# Mutating a minibinder against archaeal MoaB

The binder covers a patch of MoaB, an archaeal molybdopterin biosynthesis enzyme, made up of a helix, the loop after it and neighbouring helix and strand segments. Isoleucine and leucine side chains lie there among polar and charged groups.

Target sequence: MTHKHQKETECKIKIITVSDTRNIEKDKSGDKIQEILNDKKHTIDRTIIKDNKTQIINKISQKYDLIIYCGGTGISKRDVTVEAIKPLLDKEITGFAQYFRSKSFEEVGSRAILTRAIGGVINNTLVFALPGSVNAAKTGAKIIKKELNHLMYHIKQ

Starting binder, 65 residues: QRRRRRRARRIRILLRLFRKMVRASGNYPDETADAFLKENEVDPEFYEILRDRIREYMAELRRRQ

Modelled complex:
Amino acid sequence: MTHKHQKETECKIKIITVSDTRNIEKDKSGDKIQEILNDKKHTIDRTIIKDNKTQIINKISQKYDLIIYCGGTGISKRDVTVEAIKPLLDKEITGFAQYFRSKSFEEVGSRAILTRAIGGVINNTLVFALPGSVNAAKTGAKIIKKELNHLMYHIKQ
Amino acid sequence: QRRRRRRARRIRILLRLFRKMVRASGNYPDETADAFLKENEVDPEFYEILRDRIREYMAELRRRQ
């Protein structure tokens, strides 16, 4: 008997890779996220969009339970995913960014200060944005997988 | 009555989200409304109501420029 208020639920999941250069055959980070979240009870849709604020915003949708953006979270001029998503959140899950960075410190040390991963809620939809590297996408997806049932329980209240 | 209240609440939720998306984009292209309706797979029962409200909001924004 563990997590008594966590229910096994079906989740409709969208994975959105944000990259000016990748296509589906070369999207190892999106592949890793899908592999980690894969469950016969879930449906996972994939798409790739450009590093463009309007394209990122327009993929926000209430038909999914979970949306994960992958890429565009750095500090370069073309990195606009956080700027697109953060204003749309009803509530930010600030603990996600904090925990993600803690894990990144273990992996890459002080370089993790560049991380701007973010998570939150828009109505009944969980929305996360992860860095585009394979290792960062893996770290983020593992955290999300571990907490998914608990998070879904709370946003449905 | 319960179905009617649930529909009204859903329309309010989607309109609120649409307004946030338009403000965040800083761009008001006509296709933003169409993309929103398509991405959210709006049920036929309230599609026209939502579309009309979105068009009204977009028209109001253009008048304020």

All structures and binding effects here are computed, and none has been measured. Each variant is compared with the parent, the best design so far. Residues belong to the binder unless marked as the target's.

## I13F + E39R

I13 in helix 1 rests against target N123. E39 in helix 2 forms a salt bridge with target K59 and hydrogen-bonds through its backbone to target S61. What do phenylalanine and arginine do here?

Result: The pair is predicted to be deleterious. F13 also reaches target Q62 and I122, and R39 bonds to the backbone of target N58 and I60. The lost salt bridge, along with lost contacts at L14 and K20, may outweigh these gains.

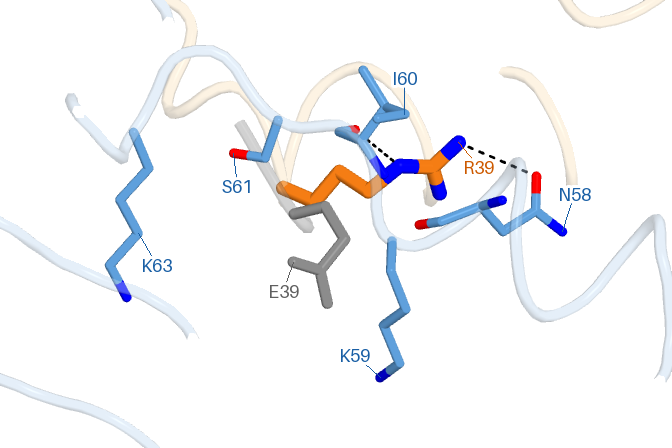
E39R beside target N58 to S61 and K63, with the old side chain gray, the new one orange and target residues blue. Each close-up shows one of several predicted models, with close polar atoms joined by dashes; the discussion ignores those that don't recur across predictions.

## M21K + E41Y

M21 in helix 1 lies against target I57 and L88, while loop residue E41 only grazes target K63. How do lysine and tyrosine compare?

Result: They are predicted to be deleterious. K21 contacts target I57 and I60 and bonds to their backbone, while Y41 finds no lasting partner. Placing a charge among hydrophobic side chains is a plausible cost.

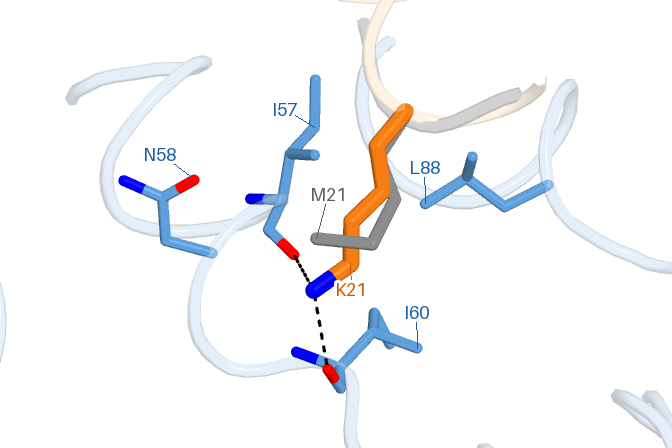
M21K among target I57, N58, I60 and L88.

## N40Q + E41K

N40 in helix 2 hydrogen-bonds to the backbone of target Q62, and E41 brushes target K63. What follows from a longer amide and a reversed charge?

Result: The change is predicted to be neutral, and the parent stays. Q40 keeps the bond, adds one to the backbone of target I60 and touches target S61. K41 lies against target K63, where like charges may offset any gain.

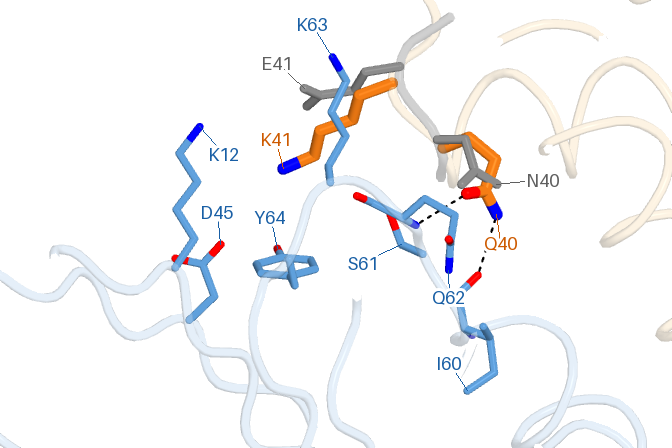
N40Q + E41K near target I60 to Y64.

## L17I + V42L

L17 in helix 1 contacts target I60, Q62 and I122, whereas loop residue V42 has no stable contact with the target. Do two conservative mutations matter?

Result: Together they are predicted to be beneficial, and this variant becomes the parent. I17 retains target Q62 and I122, and L42 remains without a partner. M21 now reaches target I60 and T32 meets target N58, suggesting that the helices settle more snugly.

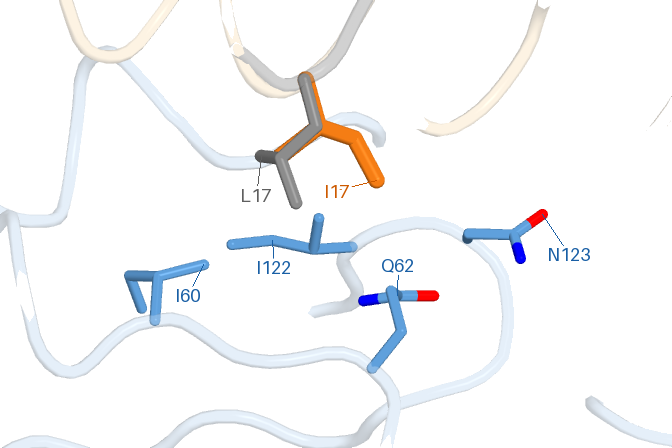
L17I with target I60, Q62, I122 and N123.

## E39P + N40Q

E39 engages target K59 and S61, and N40 bonds to the backbone of target Q62. How does helix 2 respond to proline and glutamine?

Result: The predicted effect is strongly deleterious. Neither new residue holds a contact, and T32 leaves target N58. Since N40Q appeared in a neutral variant, suspicion falls on proline, which lacks a backbone amide hydrogen and can distort helices.

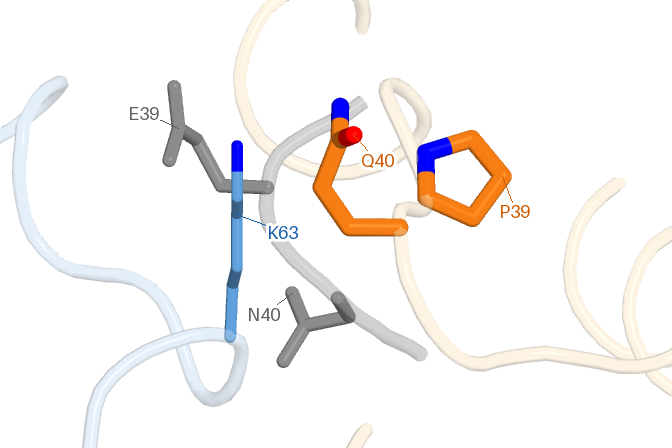
E39P + N40Q near target K63, with the old binder laid onto the new pose.

## I17T + E39Q

I17 sits against target Q62 and I122, and E39 pairs with target K59. What happens when both become polar and uncharged?

Result: This variant is predicted to be strongly deleterious. T17 only skims target I60, I122 and N123, and Q39 keeps just its backbone bond to target S61. Poorer packing and the missing salt bridge probably both contribute.

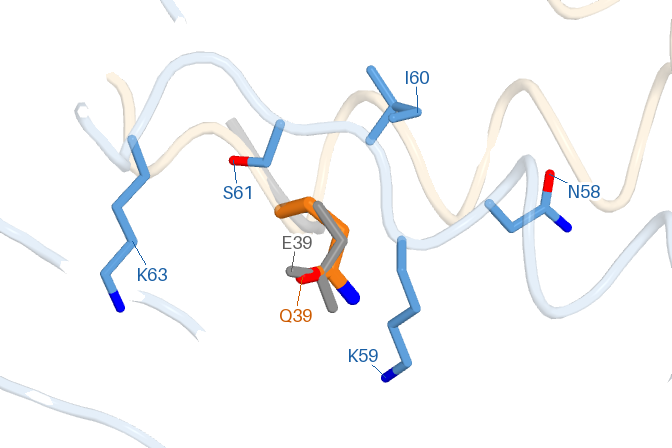
E39Q alongside target N58 to S61 and K63.

## L14Y + E41D

L14 in helix 1 touches target Q62, and E41 has only glancing contact with target K63. What comes of an aromatic ring and a shorter acid?

Result: The combination is predicted to be beneficial, and both mutations join the parent. Y14 still touches target Q62, while D41 rests against target K63 and forms a salt bridge. That bridge is a likely contributor, though the tyrosine's share cannot be separated.

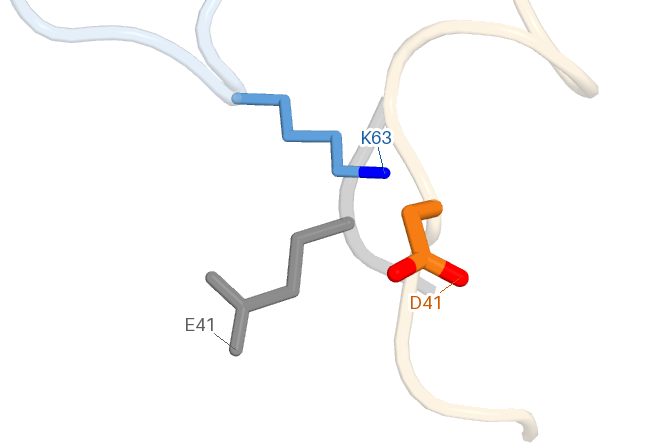
E41D next to target K63.

## A35K + N40E

In helix 2, A35 contacts target N58, while N40 now touches target S61 besides bonding to the backbone of target Q62. What if both carry charges?

Result: A strongly deleterious effect is predicted. K35 keeps its contact and E40 adds a hydrogen bond to target S61, but D41 loses its salt bridge. That loss and the cost of stripping water from new charges may be responsible.

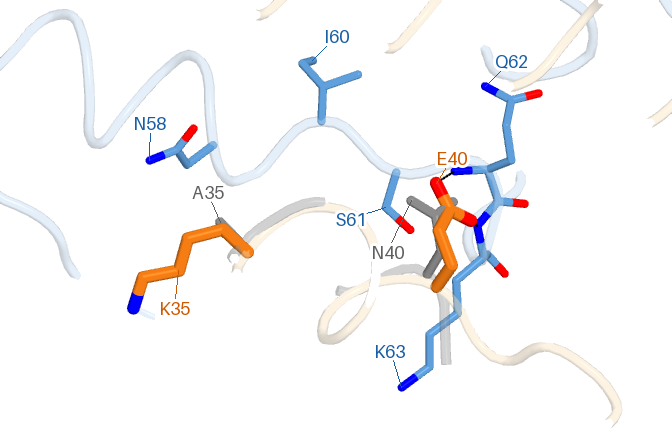
A35K + N40E with target N58 and I60 to K63.

## E31A + N40S

E31 in helix 2 grazes target T54 and N58, and N40 engages target S61 and Q62. How do smaller side chains fare?

Result: They are predicted to be deleterious. A31 hardly reaches target N58, S40 has no stable contact, and the E39 and D41 salt bridges both disappear. Serine may be too short to anchor this stretch.

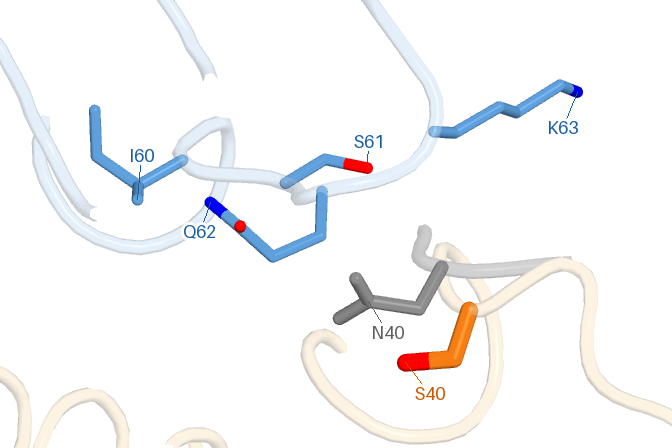
N40S facing target I60 to K63.

## R16Y + K20F

R16 and K20 in helix 1 both form salt bridges with target D90, and K20 also leans on target L88. What is the effect of two aromatic rings?

Result: The exchange is predicted to be strongly deleterious. The binder cannot be placed reliably, so its new contacts are unknown. Removing both positive partners of target D90 is the likely cause.

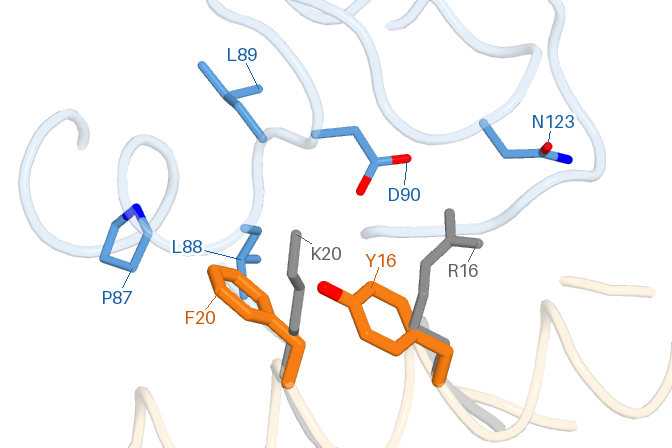
R16Y + K20F laid onto the parent's pose, near target P87 to D90 and N123.

## R16Y + D41F

R16 pairs with target D90, and D41 with target K63. What if the rings go here and K20 stays?

Result: This too is predicted to be strongly deleterious. Y16 and F41 merely brush the former partners, and N40 leaves target S61. K20 gains a bond to the backbone of target L88, apparently too little to replace two salt bridges.

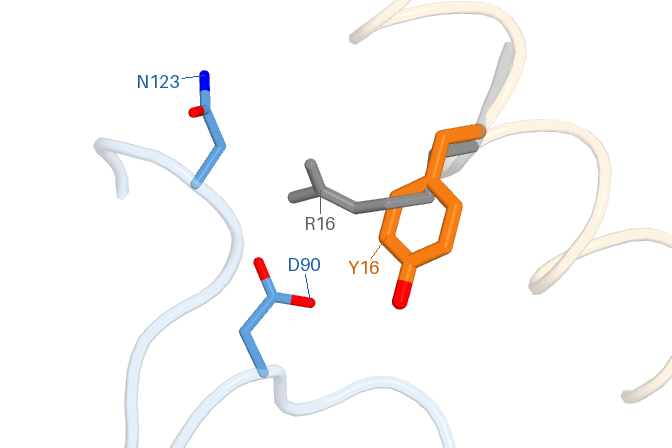
R16Y beside target D90 and N123.

## I13L + E39L

I13 contacts target N123, and E39 pairs with target K59. How does leucine serve at both positions?

Result: The double mutation is predicted to be strongly deleterious. L13 scarcely reaches target N123, and L39 lies against target K59 without balancing its charge. Y28, N40 and D41 also lose interactions, which suggests a wider loosening.

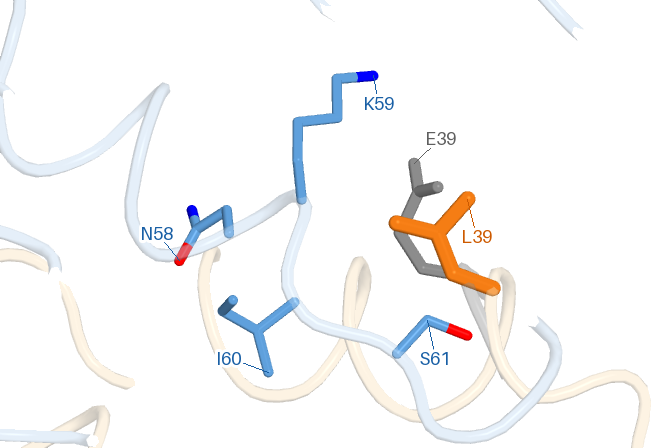
E39L with target N58 to S61.

## Y14K + Y28Q

Y14 rests on target Q62, and loop residue Y28 on target T54. What does replacing both tyrosines do?

Result: It is predicted to be strongly deleterious. Q28 keeps target T54 and adds a hydrogen bond, but K14 nearly loses target Q62, N40 leaves target S61 and the D41 salt bridge breaks. One or both rings may help seat the binder.

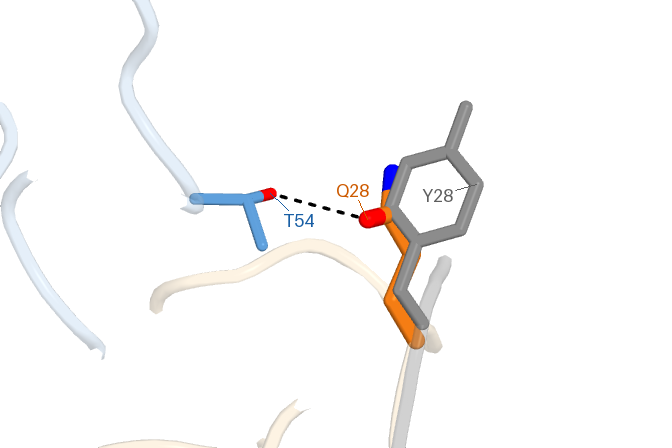
Y28Q next to target T54.

## A8L + T32D

A8 in helix 1 has no lasting target contact, while T32 in helix 2 touches and hydrogen-bonds to target N58. What do leucine and aspartate bring?

Result: Their predicted effect is strongly deleterious. L8 finds no partner, and D32 keeps the bond without the packing. Y28 and E39 gain contacts, but packing is lost at M21, Y28 and A35, perhaps because aspartate fits poorly where threonine sat.

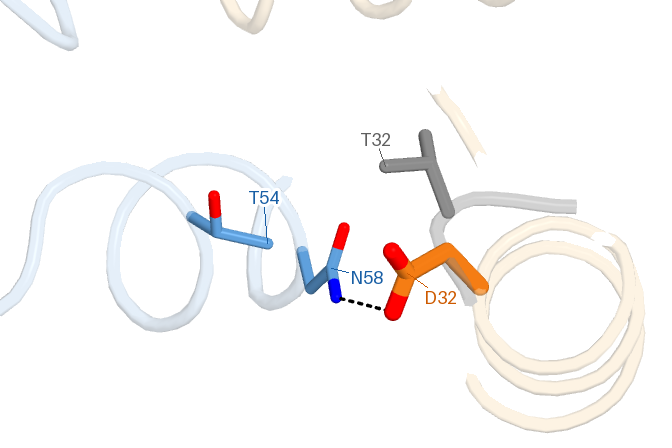
T32D near target T54 and N58.

## S25D + E39K

S25 in helix 1 skims target T54 and I57, and E39 pairs with target K59. What happens when one charge is added and another reversed?

Result: The variant is predicted to be strongly deleterious, and no dependable placement emerges. K39 may repel target K59, and D25 may be poorly suited to hydrophobic target I57.

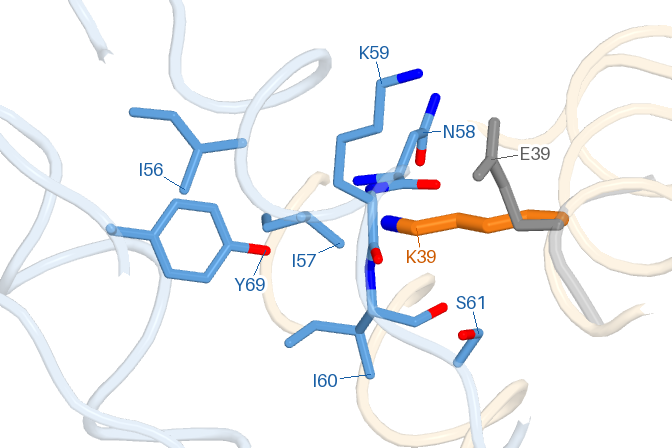
E39K laid onto the parent's pose, near target I56 to S61 and Y69.

## K20R + E31Q

K20 contacts target L88 and D90, while E31 lightly touches target T54 and N58. How do arginine and glutamine compare?

Result: They are predicted to be neutral, so the parent stays. Both reproduce the old contacts, although T32 loses its packing against target N58. Position 20 seems to accept either long, positive side chain.

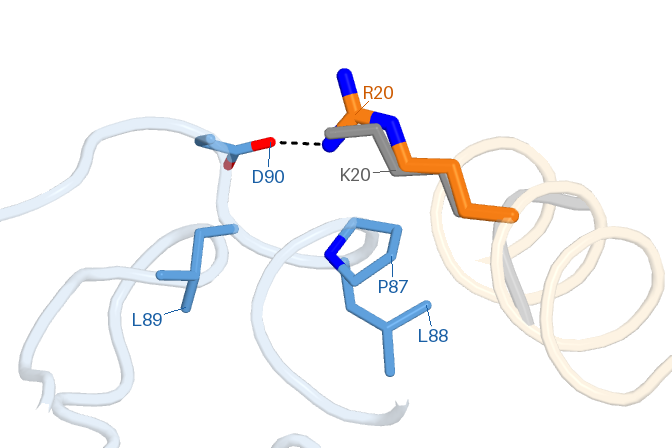
K20R beside target P87 to D90.

## Y28F + N40A

Y28 lies on target T54, and N40 engages target S61 and Q62. What follows from removing a hydroxyl and an amide?

Result: The pair is predicted to be strongly deleterious. F28 only grazes target N58, A40 holds no contact, and D41 no longer rests against target K63. Either polar group could be helping to position its segment.

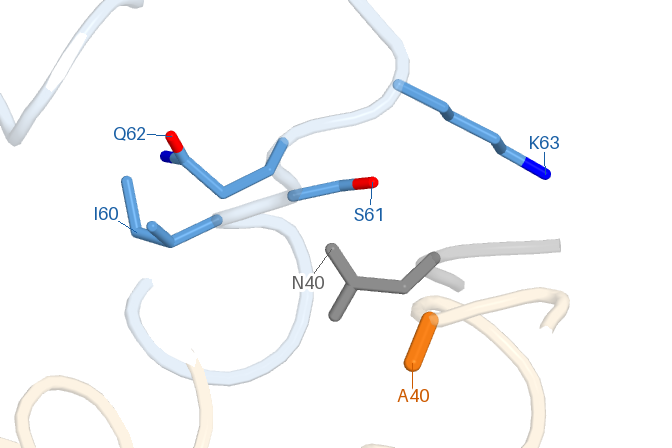
N40A facing target I60 to K63.

## E39M + D41E

E39 and D41 form salt bridges with target K59 and K63, respectively. What do methionine and a longer acid change?

Result: These mutations are predicted to be deleterious. E41 preserves its bridge, whereas M39 touches target K59 and bonds through its backbone to target S61. T32 and N40 lose packing. The missing charge at position 39 is the likelier cause.

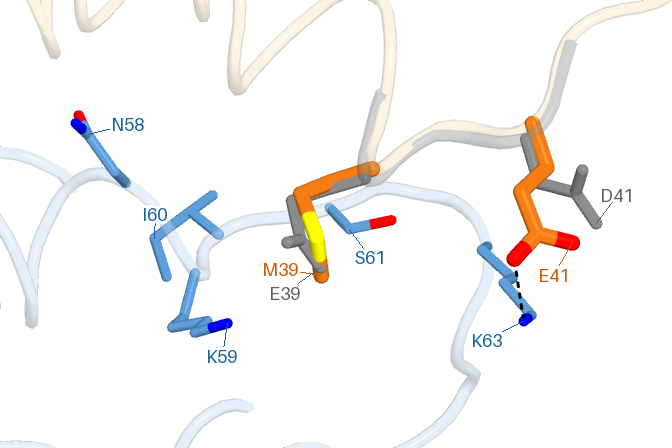
E39M + D41E with target N58 to S61 and K63.

## What MoaB wants from a binder

The best design carries L14Y + L17I + E41D + V42L, a set predicted to be strongly beneficial relative to the start, with a confidently modelled interface.

Final sequence: QRRRRRRARRIRIYLRIFRKMVRASGNYPDETADAFLKENDLDPEFYEILRDRIREYMAELRRRQ

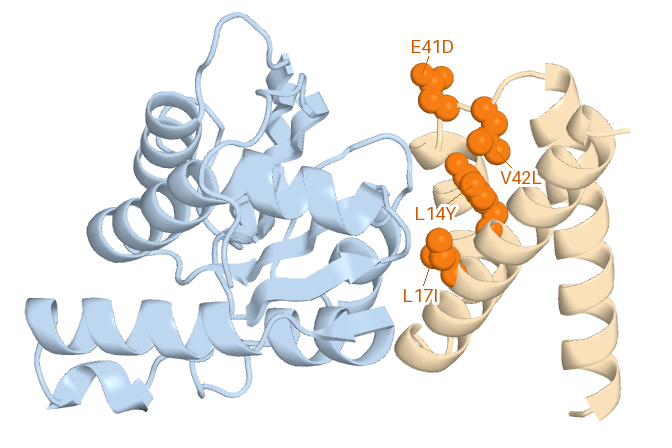
The final complex, with the target pale blue, the binder pale orange and side chains that differ from the start as orange spheres.

Because mutations come in pairs, preferences at single positions are inferences. Along helix 1, the predictions favor hydrophobic I17 and M21 against target I57, I60, L88 and I122, flanked by I13 on target N123 and Y14 on target Q62. Y28, T32 and A35 extend the packing over target T54 and N58.

They also favor complementary charges: arginine at 16 and lysine or arginine at 20 for target D90, glutamate at 39 for target K59, and an acid at 41 for target K63. Position 40 suits an amide that reaches the backbone of target Q62.

Every variant that replaces E39 is predicted to be deleterious. The predictions also argue against aromatic rings in place of salt bridges, polar or charged residues at 17 and 21, aspartate at 32, proline at 39, and small or acidic residues at 40.